Engineer: A lone histidine stands out at this site, among small strand residues and a run of loop aspartates. The target is an ACT domain-containing protein from Pseudonocardia, and the binder is a nanobody.

Target sequence: MTAALLPAPTAPDVPEMPDHMSVTVAVTGGLDGVQRVVTLLRGRGYPVRGLTADLADDDTGALGVRLPLTAEEAELLVARLHRLPAVLHATVG

Starting nanobody: QLQLVESGGGLVQAGGSMRLSCAASRNIDRLEVGWHRQAPGKQRELVAKILVGFPSYADSVKGRFTISRDNTKNTVYLQMNSLKVEDTAVYYCAATDWKIKETYWGQGTQVTVSS

Co-folded model of the target and the binder:
């Protein structure tokens, strides 16, 4: 290809990128569990667009993570999350 | 033990709406609760689930179905809009306690969508 740049894509002639994938994480350990998930996300440079957490009285909680990943990247993130002791379960969606 | 009782199923015309309810026998606040369905001759499939305030949906129902919960009533709902004949199935309520890796199932409610 010559050095000429392609025009910047404009809607609608480029396939619409997914806005984000959602990953839902069940954690234990209260805020420490939340911190460990956030540390993983930041340390690996995940492009988080939204992060919400809710903690229950028995130290069980959930995080919702919204970010633009392919399905394969999301499954890798889920696998990484499951390695954390504070993560009870993680799933795409 | 946790008991789950579904209600709200029945017959509906295509394009119609229906709301399913799932009453739990005890507090379900920290559980992952949801709906699965099994059509004749098919495997049971996840339809929707919610953990705390974070819902997720099968691709085939996104934009048409909404899962919600009322923790003061220990009840989970599935609002089904724009129903299609292919939504015909037995719908099961499920709740998973991830601390002990246990899943509890309701007995199912029939949803039939006629053209």
């Amino acid at each position: 290809m010559t050095a000429a740049l392609l025009p910047a894509p404009t809607a609608p002639d480029v396939p619409e990128m997914p806005d984000h994938m959602s990953v839902t994480v069940a954690v234990t350990g209260g805020l420490d569990g939340v911190q460990r998930v956030v540390t993983l996300l930041r340390g690996r440079g995940y492009p988080v667009r939204g992060l919400t957490a809710d903690l229950a009285d028995d130290d069980t909680g959930a995080l919702g993570v919204r970010l633009p990943l392919t399905a394969e990247e999301a499954e890798l993130l889920v696998a990484r999350l499951h390695r954390l002791p504070a993560v009870l379960h993680a799933t795409v969606g | 033990q946790l008991q789950l009782v579904e209600s709200g199923g029945g017959l509906v015309q295509a394009g119609g709406s229906m709301r399913l309810s799932c009453a739990a026998s005890r507090n379900i606040d920290r559980l992952e609760v949801g709906w699965h369905r099994q059509a004749p001759g098919k495997q049971r499939e996840l339809v929707a689930k919610i953990l705390v305030g974070f819902p997720s949906y099968a691709d085939s129902v996104k934009g048409r179905f909404t899962i919600s919960r009322d923790n003061t009533k220990n009840t989970v709902y599935l609002q089904m809009n724009s129903l299609k004949v292919e939504d015909t199935a037995v719908y099961y309520c499920a709740a998973t306690d991830w601390k002990i890796k246990e899943t509890y199932w309701g007995q199912g409610t029939q949803v039939t969508v006629s053209s």

How do they meet?

Analyst: All structures and binding outcomes here are computational estimates, and none has been measured. Numbering is sequential along each chain, with no antibody scheme. In CDR2, L51, V52 and F54 lie against the target's strands, and S56 meets its G93. In CDR3, W98 rests on the histidine, target H89. Binder K99 and, from CDR1, R30 reach the acidic loop.

Engineer: What does W98L/K99R do to binding?

Analyst: Nothing notable; predicted binding holds steady. L98 keeps contact with target H89 and adds L88. K99's salt bridges to target D58 and D59 and its hydrogen bonds disappear, leaving R99 against target L88. Binder R30 gains a salt bridge to target D59, which may compensate. The start remains the best design so far.

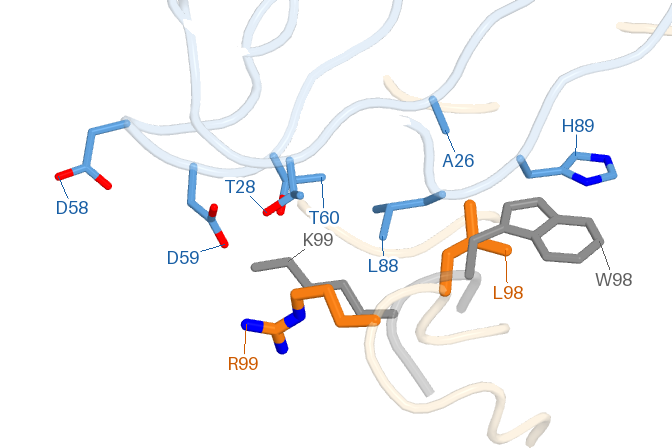
W98L/K99R near target D58, D59, L88 and H89, with old side chains gray, new ones orange and target residues blue. Only one of the repeated predictions is pictured each time, with dashes for its possible hydrogen bonds; only those that persist from model to model count as bonds in the text.

Engineer: Good or bad for binding: S56Q/W98D?

Analyst: Very bad, by prediction. S56 originally touches target G93 and W98 touches H89, but this candidate cannot be placed reliably. Trading a broad ring for a small charged group may be costly, though either edit could be responsible.

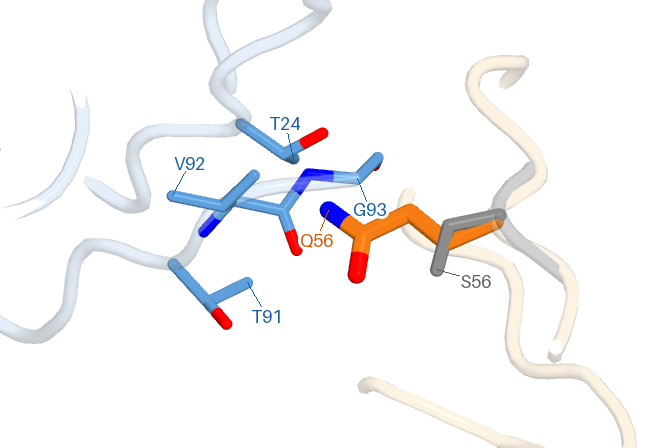
S56Q laid onto the earlier pose, near target T24, T91, V92 and G93.

Engineer: After K49S/F54Y, how well does this nanobody bind?

Analyst: Less well than before, the prediction suggests. K49 in CDR2 only grazes target T91, while F54 covers target T52, A62, L63 and G64. Tyrosine's extra hydroxyl may fit that patch poorly, but the new pose is uncertain and the two edits are confounded.

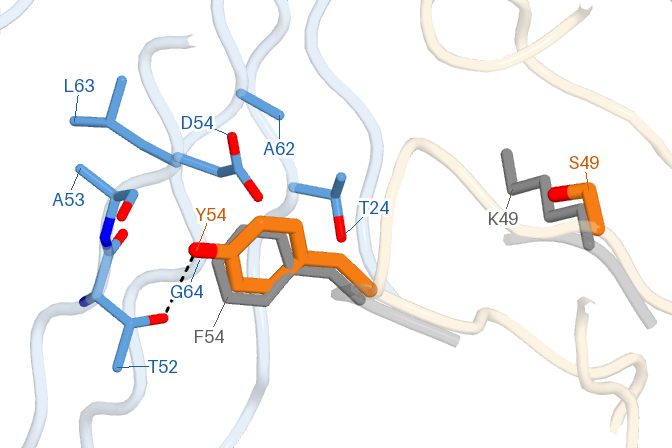
K49S/F54Y with target T52, A62, L63 and G64.

Engineer: Is W98Q/K99Q affinity-enhancing, affinity-reducing or neutral?

Analyst: Strongly affinity-reducing, as modelled. CDR3 gives up both the ring against target H89 and the charge that pairs with target D58 and D59. No dependable pose shows what the glutamines do instead.

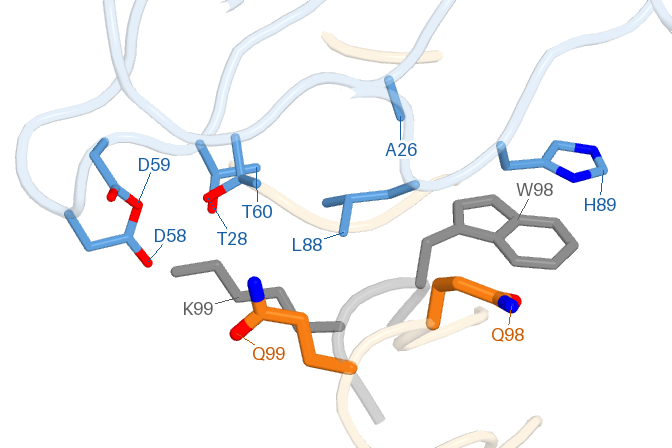
W98Q/K99Q laid onto the earlier pose, near target D58, D59, T60 and H89.

Engineer: Judge D29V: does binding drop?

Analyst: No, it is predicted to climb. D29 in CDR1 has no stable partner, whereas V29 settles against target A56. Binder F54 also gains target A53 and D54, and K99 gains L88. Valine plausibly helps by offering a nonpolar surface to alanine and removing a negative charge near an acidic loop. This becomes the best design so far.

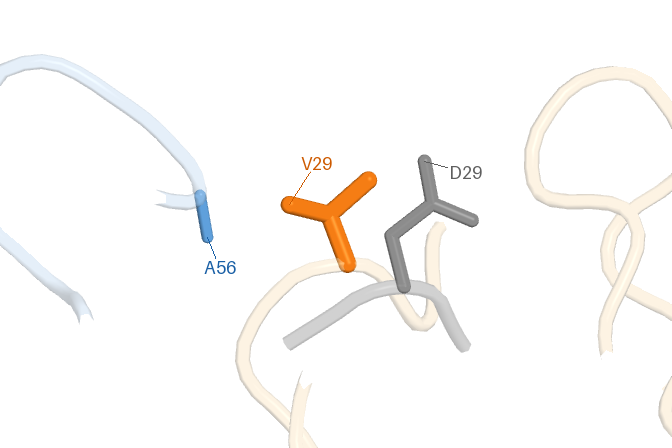
D29V beside target A56.

Engineer: With V29 in place, what does L51D/F54V do?

Analyst: It greatly weakens predicted binding. L51 sits on target T24, A26 and A62, and F54 spreads over the neighbouring strand surface. The candidate has no trustworthy pose. A charge on this largely nonpolar patch and a smaller side chain beside it could both undermine packing.

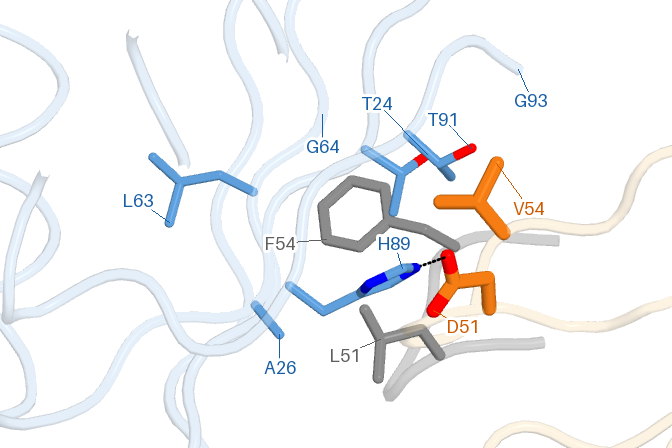
L51D/F54V with target T24, A26, L63 and G64.

Engineer: Is L51H/W98L good or bad for binding?

Analyst: Bad, by a large computed margin. It replaces the leucine on target T24, A26 and A62 and the ring on target H89, and no clear pose emerges. W98L is tolerated earlier alongside K99R, so suspicion falls on the polar H51, although nothing isolates it.

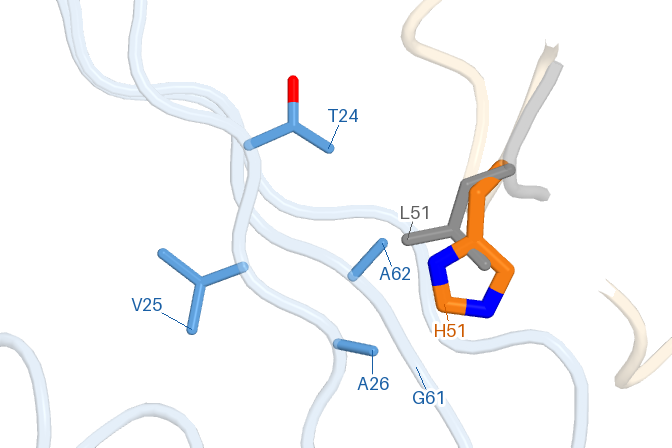
L51H laid onto the earlier pose, near target T24, A26 and A62.

Engineer: How well does it bind after W98Q alone?

Analyst: Far less well, according to the prediction, and without a reliable pose. This single edit shows that position 98 matters despite its one listed partner, target H89. A flexible amide apparently cannot replace tryptophan there.

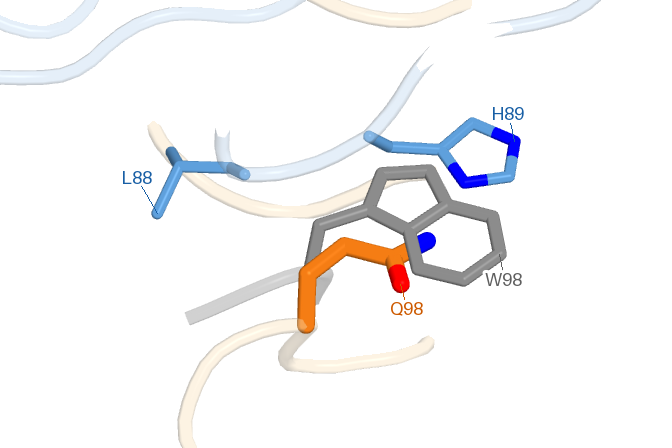
W98Q with target L88 and H89.

Engineer: How would you classify G53N/W98S?

Analyst: Neutral for predicted affinity. G53 in CDR2 only brushes target D54, while N53 hydrogen-bonds to it. S98 still touches target H89 and adds hydrogen bonds to H82 and the backbone of A90. The nanobody shifts, bringing its R30 and L51 to target H89 and taking V29 off target A56. New polar contacts may offset the missing ring in this different pose. Neither edit is carried forward.

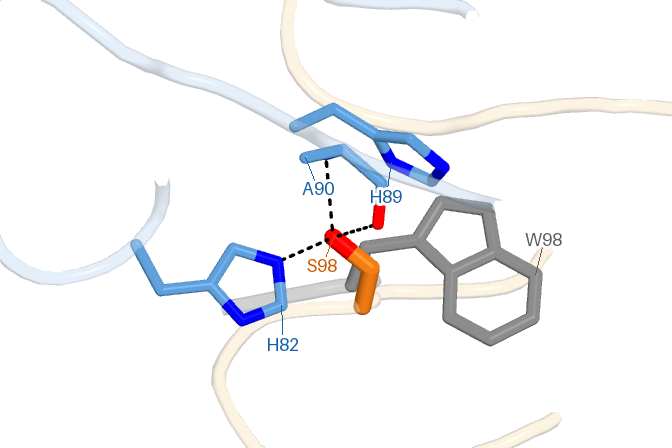
W98S with target H82, H89 and A90, the old binder laid onto the new pose.

Engineer: Does binding drop with R30Q/W98Y?

Analyst: Yes, it is expected to drop. R30's salt bridge, which in the best design so far goes to target D57, becomes a hydrogen bond, while contact with target T60 remains. Y98 still meets target H89. The lost charge pairing, the smaller ring or both could account for it.

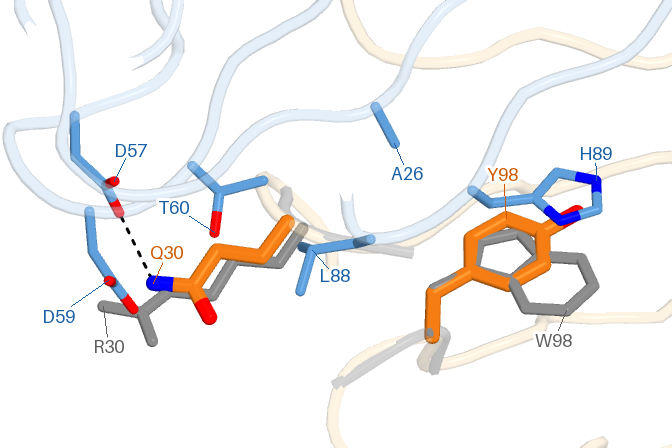
R30Q/W98Y with target D57, T60 and H89.

Engineer: What does L51H/F54L do to binding?

Analyst: It weakens modelled binding. H51 scarcely reaches target T24, A26 and A62, where leucine sits closely. L54 retains only target T24 and G64 from phenylalanine's broad footprint, and the pose shifts. Poorer coverage of the strands is the likely cost.

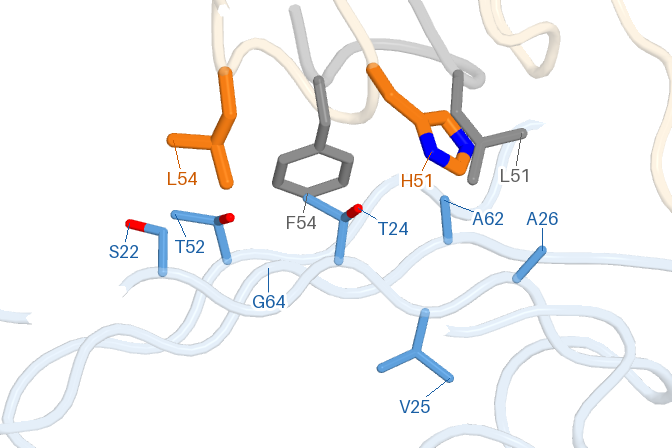
L51H/F54L with target T24, A26, A62 and G64.

Engineer: Good or bad: V52G/K99Y?

Analyst: Good, by prediction. G52 gives up most of valine's contact with target D54, A56, G61 and A62, while the backbone of neighbouring G53 gains a hydrogen bond to target D54. Y99 loses the salt bridge to target D59 but hydrogen-bonds to the backbone of V27 and G61 and lies against T28, T60 and L88. Glycine may let CDR2 settle, and tyrosine may fill its space better. Both are carried forward, with the credit unresolved.

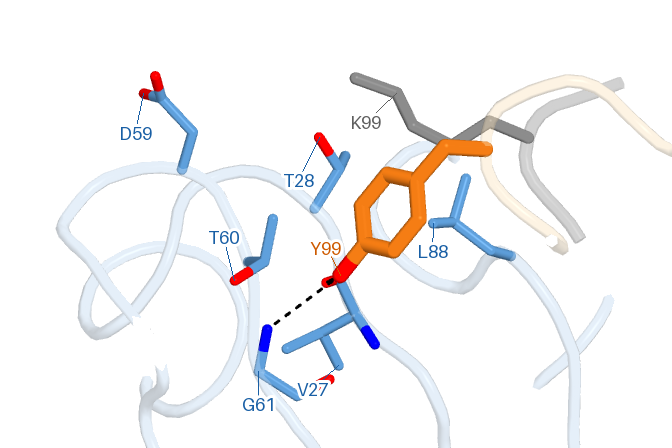
K99Y with target V27, T28, D59, T60, G61 and L88.

Engineer: On that design, how is binding after W98M?

Analyst: It is predicted to be much weaker. M98 still touches target H89. Elsewhere, binder F54 loses target D54, while binder V29 and R30 gain target D57. These contacts do not explain so large a fall.

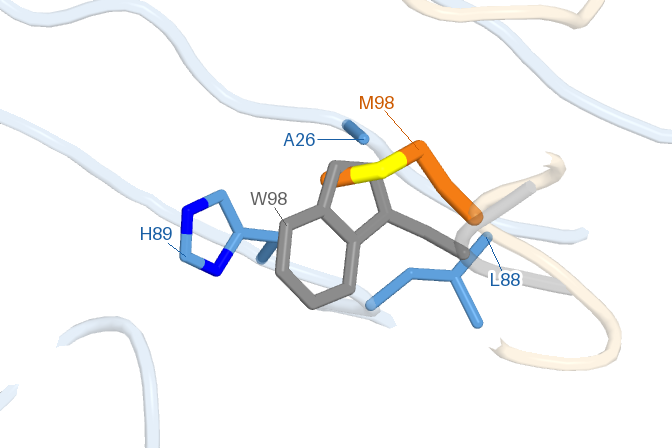
W98M with target A26, L88 and H89.

Engineer: Classify K49M/Y99Q: enhancing, reducing or neutral?

Analyst: Affinity-enhancing, as computed. Q99 exchanges tyrosine's bonds to the target backbone for hydrogen bonds to target T28, D59 and T60, and keeps L88. An amide both donates and accepts hydrogen bonds, which plausibly suits these threonines and the aspartate. Binder W98 adds target L88, and V29 and R30 add target D57. M49 loses lysine's faint touch on target T91, though an indirect benefit is possible. This is now the best design so far.

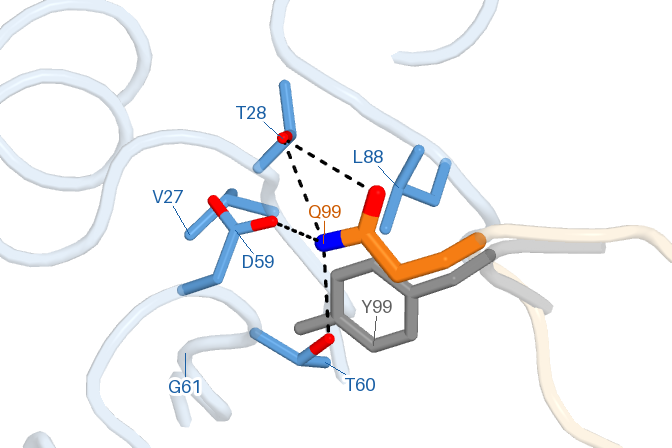
Y99Q with target T28, D59, T60 and L88.

Engineer: Judge P55H/Y57N: does binding drop?

Analyst: Yes, predicted binding drops sharply. Both CDR2 residues only skim target G93, and neither replacement has a steady partner. Yet binder V29 loses target A56 and D57, and R30 loses T60. The proline or tyrosine may support the nanobody's shape or angle of approach.

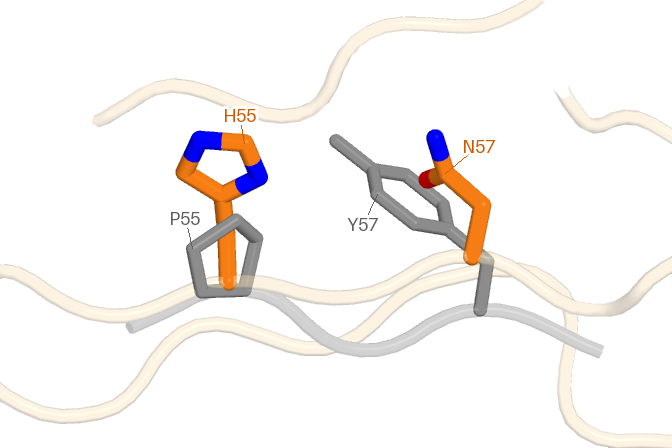
P55H/Y57N, with no target residue near enough to be drawn.

Engineer: What does F54Q do?

Analyst: It severely weakens expected binding. F54 spans target T52, A53, A62, L63 and G64, and with glutamine there is no convincing pose. Small target residues probably leave a shallow surface that suits a flat, nonpolar ring. That also fits the losses in the candidates carrying tyrosine, valine or leucine here.

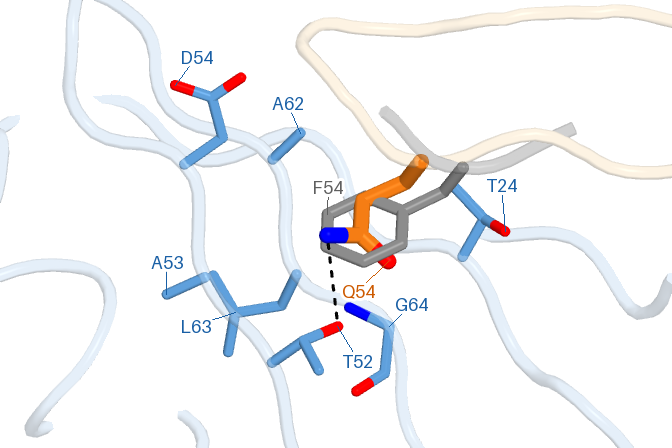
F54Q with target T52, A53, A62, L63 and G64.

Engineer: And R30F/G52V, good or bad?

Analyst: Very bad in the prediction, with no settled pose. R30 lies against target D57 and T60, and G52 lightly touches target D54 and A62. Phenylalanine removes a positive charge beside the acidic loop. Valine is accommodated in earlier designs but might now disturb binder G53's bond to target D54. Their effects cannot be separated.

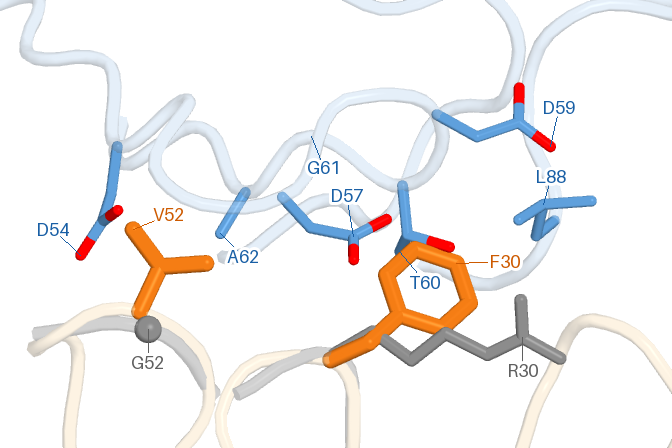
R30F/G52V laid onto the earlier pose, near target D54, D57, T60 and A62.

Engineer: Which design comes out best overall?

Analyst: The one carrying D29V/K49M/V52G/K99Q. It is predicted to bind far better than the start, with a confidently modelled interface.

Its sequence: QLQLVESGGGLVQAGGSMRLSCAASRNIVRLEVGWHRQAPGKQRELVAMILGGFPSYADSVKGRFTISRDNTKNTVYLQMNSLKVEDTAVYYCAATDWQIKETYWGQGTQVTVSS

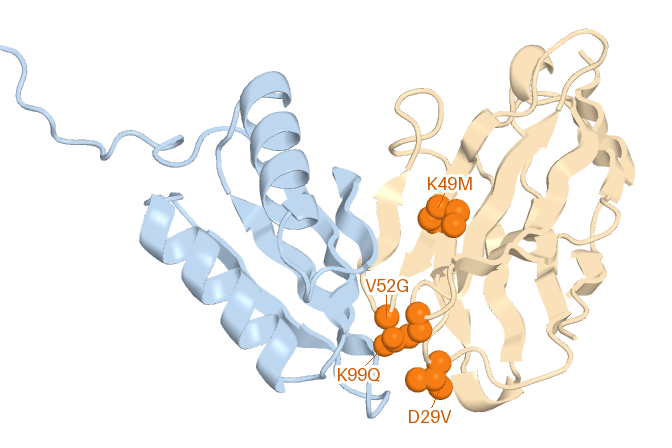
The whole final complex, target pale blue and binder pale orange, with side chains that differ from the start as orange spheres.

Engineer: So what does this target want from a binder?

Analyst: The predictions favor nonpolar packing on its strands: binder L51 on target T24, A26 and A62, and binder F54 on the patch around target G64. They also favor W98 against target L88 and H89. Glutamine or methionine alone is very costly there, while leucine and serine break even only in particular pairs of edits.

Around the acidic loop, they favor valine over aspartate at binder position 29, arginine at 30 and a hydrogen-bonding glutamine at 99, where a positive charge appears unnecessary. Glycine at 52 accompanies a backbone bond from binder G53 to target D54, though G52, M49 and Q99 each arrive in paired edits.

The predictions argue against polar or charged side chains at binder position 51, against replacing F54, and against changing P55 and Y57 together, however little those two touch the target.